Engineer: The target is a DUF5133 domain-containing protein from an unclassified Streptomyces.

Target sequence: MLHPTPGDLRAALSCYADAVIEDERHSTPDTVRRREDTAYTLCVMTGVNEVRQALHTADTLLRTGAPKVTTLPKGGRRSAPTRPKRTDTAAV

Starting minibinder: SGLLVNLAAGIVKALHKDLDEEVRNNPGISKAELIEVASRRAEEYFKEMDEIAREHNAEDPEKQELLKRLIRIKAYLHAEELMNQ

Analyst: All structures and binding changes here are computational predictions, not experimental observations.

Engineer: The first round is K74Y, in binder helix 3. The lysine rests against target A17 and forms a salt bridge with target D18. Does K74Y strengthen binding?

Analyst: No, predicted binding stays about the same, so the starting design remains the incumbent. In a shifted pose, tyrosine still meets A17 and hydrogen-bonds to D18 and to the backbone of both residues. Those bonds may offset the lost salt bridge.

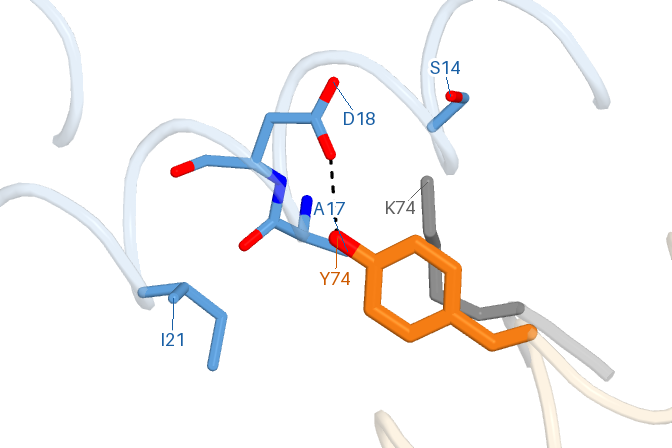
K74Y near target S14, A17, D18 and I21, with the old side chain gray, the new one orange and target residues blue. Here and below, any dashes link polar atoms that lie close in one sampled model; the text counts only contacts that most of the models share.

Engineer: A9, in binder helix 1, only grazes target R25. True or false: the A9I variant and the incumbent bind about equally?

Analyst: False; the variant is predicted to bind far better and becomes the incumbent. The binder repositions, with isoleucine lying against target I21. The larger hydrophobic side chain probably buries a nonpolar surface that alanine cannot reach.

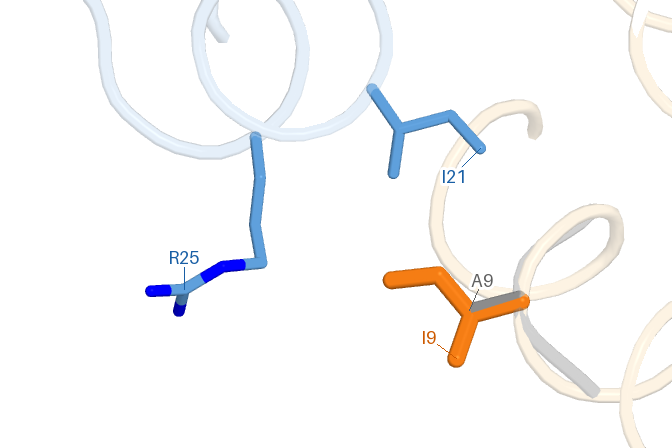
A9I with target I21 and R25, the old binder overlaid on the new pose.

Engineer: R72, in binder helix 3, forms a salt bridge with target D59. What does R72E do to binding?

Analyst: It severely impairs modelled binding. Glutamate finds no steady partner, the pose moves, and binder L77 loses contact with target L62. The likely cost is losing arginine's pairing while bringing a negative charge toward the acidic D59.

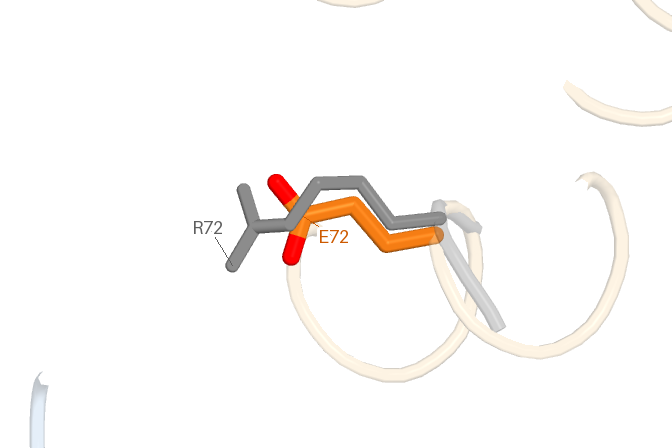
R72E, with the old binder overlaid on the new pose.

Engineer: Farther along that helix, binder E80 both lies against target R10 and forms a salt bridge with it. Would you expect E80L to improve, impair or maintain binding?

Analyst: It is expected to impair binding. Leucine still touches R10 in a shifted pose, but cannot pair with its charge. This suggests that nonpolar contact alone does not replace the salt bridge.

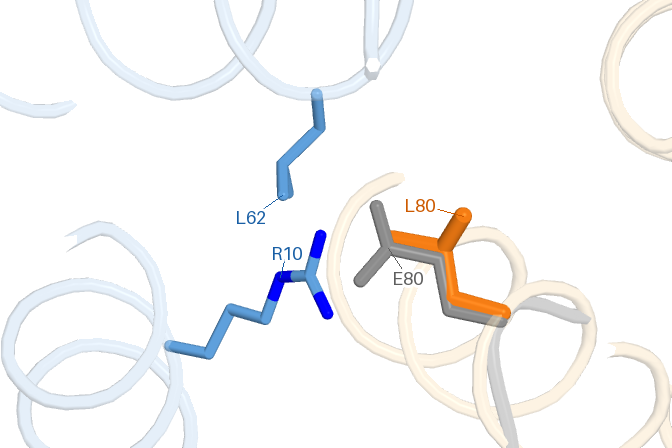
E80L with target R10 and L62, the old binder overlaid on the new pose.

Engineer: I52, in binder helix 2, has no steady contact with the target. Is the I52T variant predicted to bind more strongly?

Analyst: No, it appears comparable in the prediction and is not kept. Threonine also lacks a steady partner, although binder I9 gains contact with target R25. A smaller, polar residue seems tolerated here.

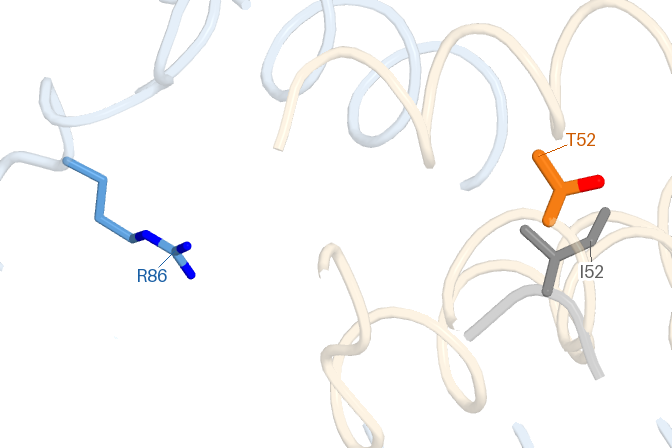
I52T, shown with target R86.

Engineer: Back at binder R72 and its salt bridge to target D59, does R72K make the association less stable?

Analyst: Yes, the computed association is less stable, though the loss is smaller than with glutamate. Lysine keeps the positive charge yet holds no steady target contact. Arginine's longer reach and forked guanidinium group may be what secures D59.

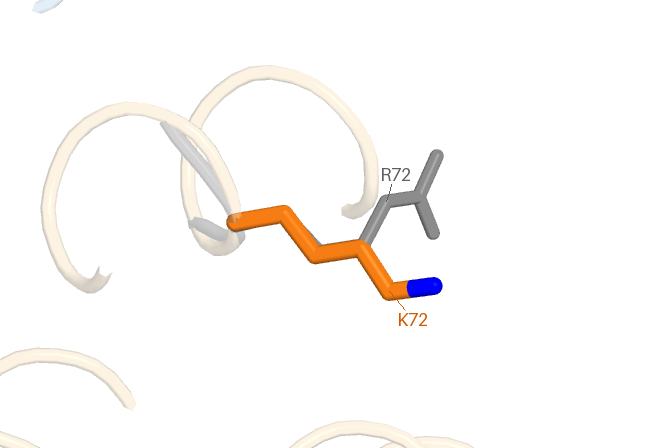
R72K, with the old binder overlaid on the new pose.

Engineer: Binder G2 sits in a loop at the start of the chain, without a lasting target contact. Does G2P strengthen binding?

Analyst: No, predicted binding stays about the same, and the incumbent stands. Proline does not engage the target either, so restricting the backbone here seems to matter little.

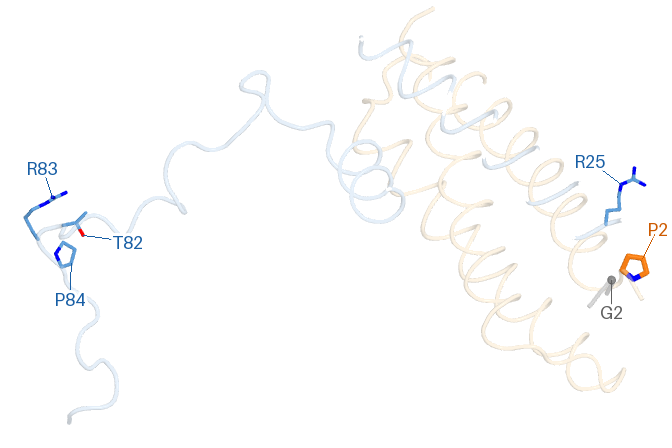
G2P, shown with target R25, T82, R83 and P84.

Engineer: G2H puts histidine in place of that same unengaged glycine. The claim is that variant and incumbent bind about equally. True or false?

Analyst: True, they are about equal in the prediction, so glycine stays. Histidine leans on target R25 and hydrogen-bonds to its backbone. The cost of ordering a loose chain end may cancel what these contacts offer.

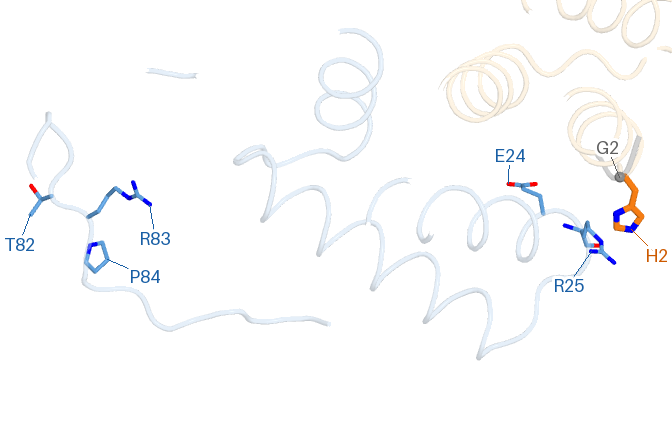
G2H, shown with target E24, R25, T82, R83 and P84.

Engineer: This round returns to binder I52 in helix 2, which has no steady target partner. Explain what I52W does to binding.

Analyst: It impairs predicted binding. Tryptophan has no steady target partner either, so the contacts do not explain the loss. Since the smaller threonine is tolerated, the bulky ring might disturb the binder's own packing.

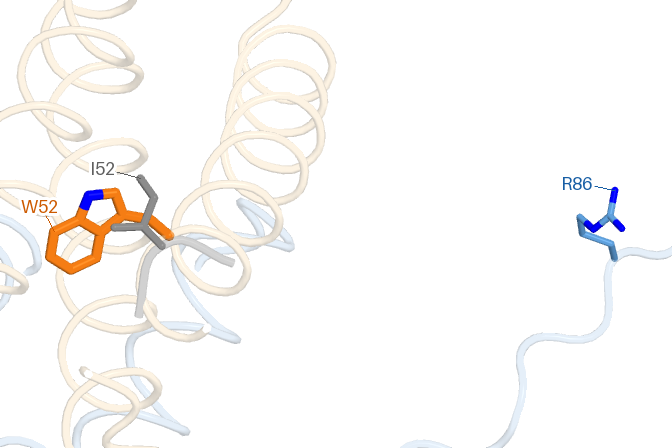
I52W, shown with target R86.

Engineer: L3, in binder helix 1, makes no consistent target contact. Estimate whether L3Q improves, impairs or maintains binding.

Analyst: It likely maintains binding, according to the model, and is not carried forward. Glutamine is no more engaged than leucine, which probably explains why the added polarity makes little difference.

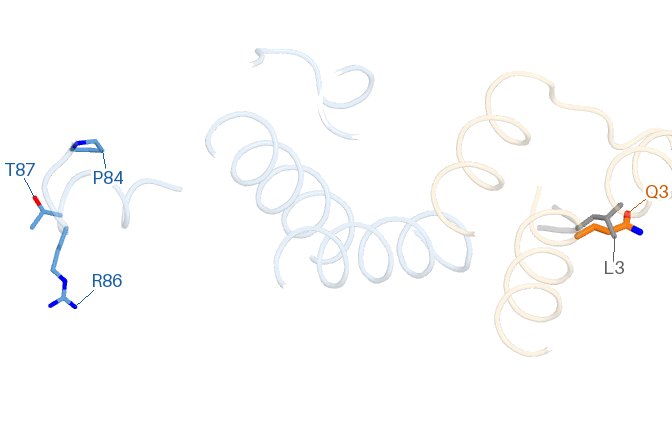
L3Q, shown with target P84, R86 and T87.

Engineer: V5, also in binder helix 1, sits against target E24 and R25. Is the V5Y variant predicted to bind more strongly?

Analyst: No, it is predicted to bind far more weakly. The model cannot place this variant on the target with confidence, so its contacts are unknown. One plausible reading is that there is too little room for an aromatic ring.

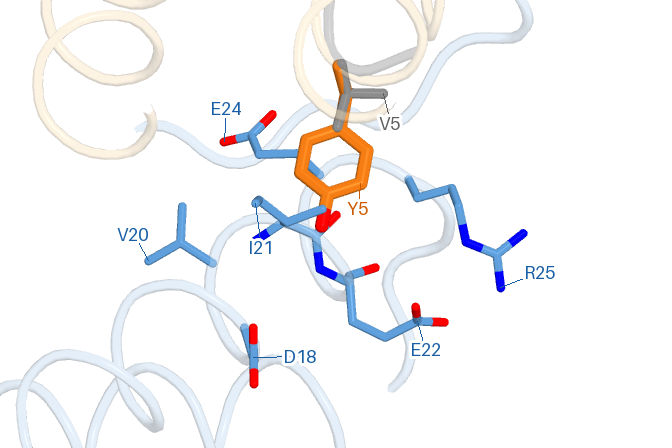
V5Y overlaid on the earlier design's pose, with target D18, V20, I21, E22, E24 and R25.

Engineer: V5G removes the binder side chain that meets target E24 and R25. Does that make the association less stable?

Analyst: No, the computed association becomes more stable, and V5G joins A9I in the incumbent. Glycine only brushes target I21, E24 and R25, but the pose shifts. Binder A8 now meets target I21, binder I9 reaches target R25, and binder K74 hydrogen-bonds to target S14. Together with the tyrosine result, this suggests that less bulk here lets neighboring residues settle onto the target.

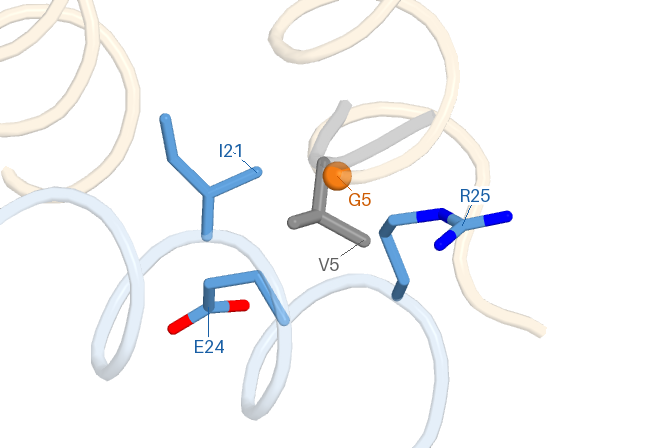
V5G with target I21, E24 and R25, the old binder overlaid on the new pose.

Engineer: Binder N25, in helix 1, has no stable contact with the target. Does N25E strengthen binding?

Analyst: No, modelled binding stays about the same, so asparagine remains. The pose shifts, but glutamate finds no steady partner. Its charge is probably too far from the target to matter.

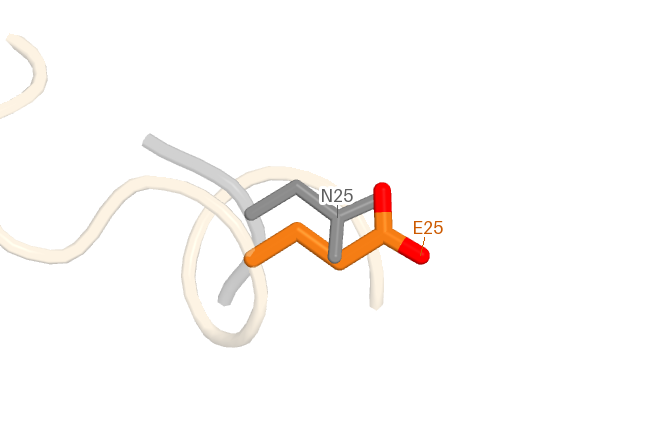
The binder mutation N25E in close-up.

Engineer: I73, in binder helix 3, nestles against target L13 and L62. True or false: the I73P variant and the incumbent bind about equally?

Analyst: False; the variant is predicted to bind worse. Proline keeps only L13, and the pose changes. Binder R69 loses target L55, binder Y76 loses target L62, and the salt bridge from binder R72 to target D59 breaks. Proline cannot donate a backbone hydrogen bond, so it may distort the helix that presents all these residues.

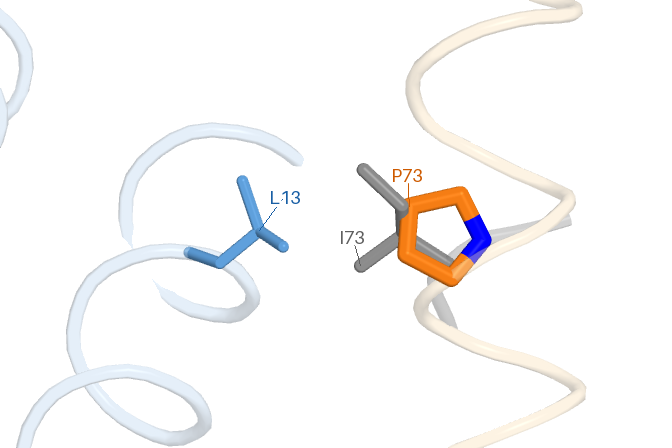
I73P with target L13, the old binder overlaid on the new pose.

Engineer: N6, in binder helix 1, hydrogen-bonds to target R25. What does N6Y do to binding?

Analyst: It leaves predicted binding essentially unchanged and is not adopted. Tyrosine only skims R25. Binder L67 gains contact with target I21 while binder I73 loses target L62, so gains and losses may balance.

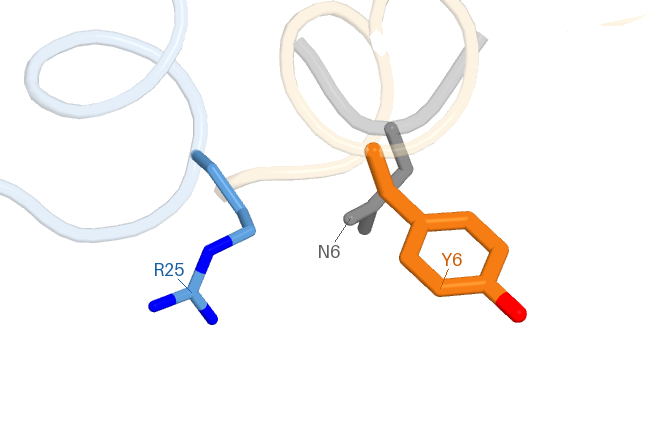
N6Y, shown with target R25.

Engineer: Binder K63, in helix 3, lies along target E24 and forms a salt bridge with it. Is K63R likely to improve, impair or maintain binding?

Analyst: It is expected to maintain binding, and lysine stays. Arginine preserves the salt bridge without the close packing, while binder L67 gains contact with E24. Either positive side chain seems to serve here.

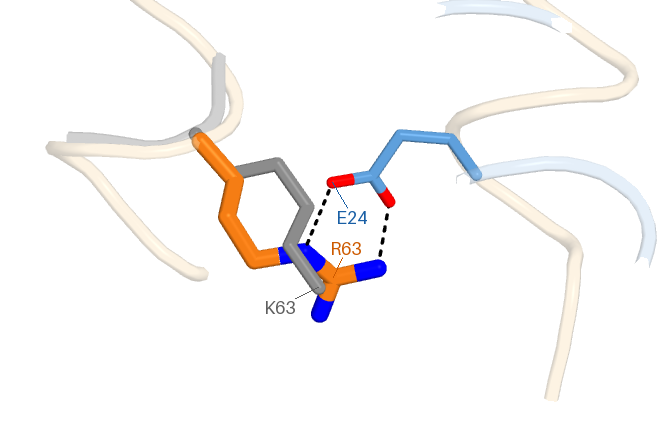
K63R, shown with target E24.

Engineer: L70, in binder helix 3, fits against target Y16, A17, V20 and L55. Is the L70V variant predicted to bind more strongly?

Analyst: No, its predicted binding is comparable, so the incumbent holds. Valine keeps Y16 and A17, and trades V20 and L55 for target I21. Binder L67 also picks up target I21 and E24. This largely nonpolar patch apparently accommodates a smaller hydrophobic residue.

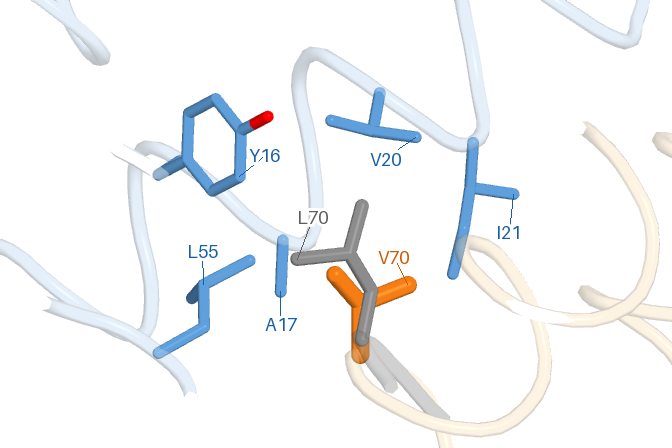
L70V, shown with target Y16, A17, V20, I21 and L55.

Engineer: L70E replaces that same leucine, against target Y16, A17, V20 and L55, with glutamate. Does the mutation make the association less stable?

Analyst: Yes, the modelled association is less stable. Glutamate keeps all but L55 in a shifted pose. Binder L67 again gains target I21 and E24, but binder R69, R72 and I73 lose target H56, D59 and L62, respectively. Since valine is tolerated, the likely problem is placing a charge on a hydrophobic patch.

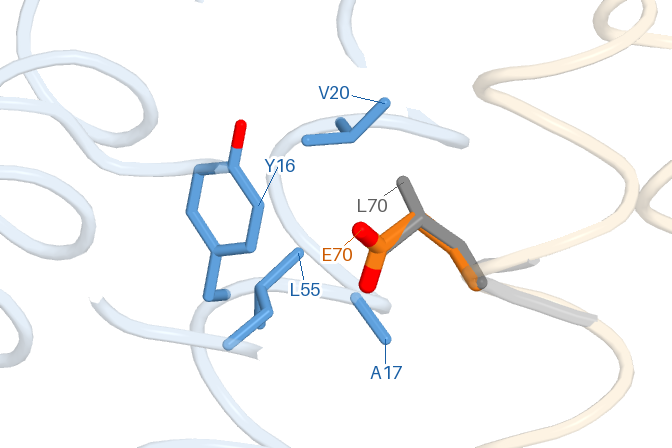
L70E with target Y16, A17, V20 and L55, the old binder overlaid on the new pose.

Engineer: R40, in binder helix 2, has no persistent target contact. Does R40D strengthen binding?

Analyst: No, predicted binding stays about the same, and the mutation is not kept. Aspartate has no steady partner either. Binder E36 gains a salt bridge with target R63, apparently without net benefit.

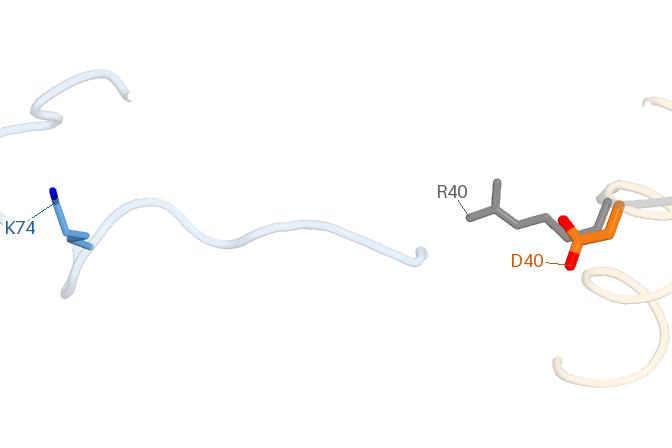
R40D, shown with the target's K74.

Engineer: Which design is best overall?

Analyst: The one carrying A9I and V5G. It is predicted to bind far better than the start, and its interface is modelled with confidence.

Its sequence is: SGLLGNLAIGIVKALHKDLDEEVRNNPGISKAELIEVASRRAEEYFKEMDEIAREHNAEDPEKQELLKRLIRIKAYLHAEELMNQ

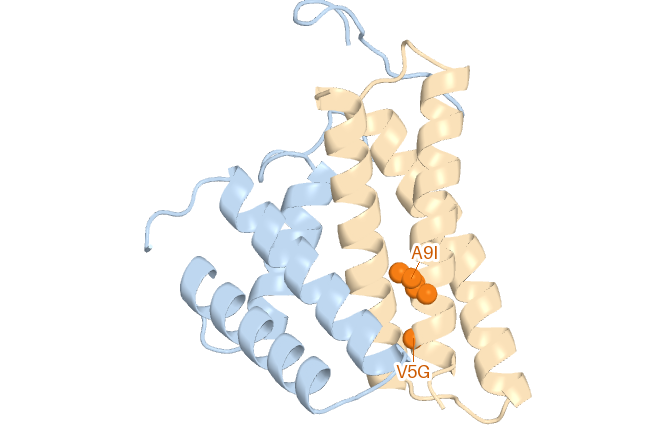
The whole final complex, with the target pale blue, the binder pale orange and the side chains that differ from the start as orange spheres.

Engineer: What does this target want from a binder?

Analyst: The predictions favor an interface carried mainly by binder helix 3, with L66, L70, I73, Y76 and L77 covering target residues that include L13, Y16, A17, V20, L55 and L62. Position 70 accepts leucine or valine. Around that hydrophobic face, they favor complementary charges: arginine specifically at binder 72 for target D59, glutamate at 80 for target R10, and lysine or arginine at 63 for target E24. At binder 74, either lysine or tyrosine can engage target D18.

On binder helix 1, they favor isoleucine at 9 to cover target I21, and glycine at 5, which appears to make room for its neighbors. They disfavor bulky aromatics at binder 5 or 52, a negative charge at 70 or 72, proline at 73, and giving up the salt bridge at 72 or 80.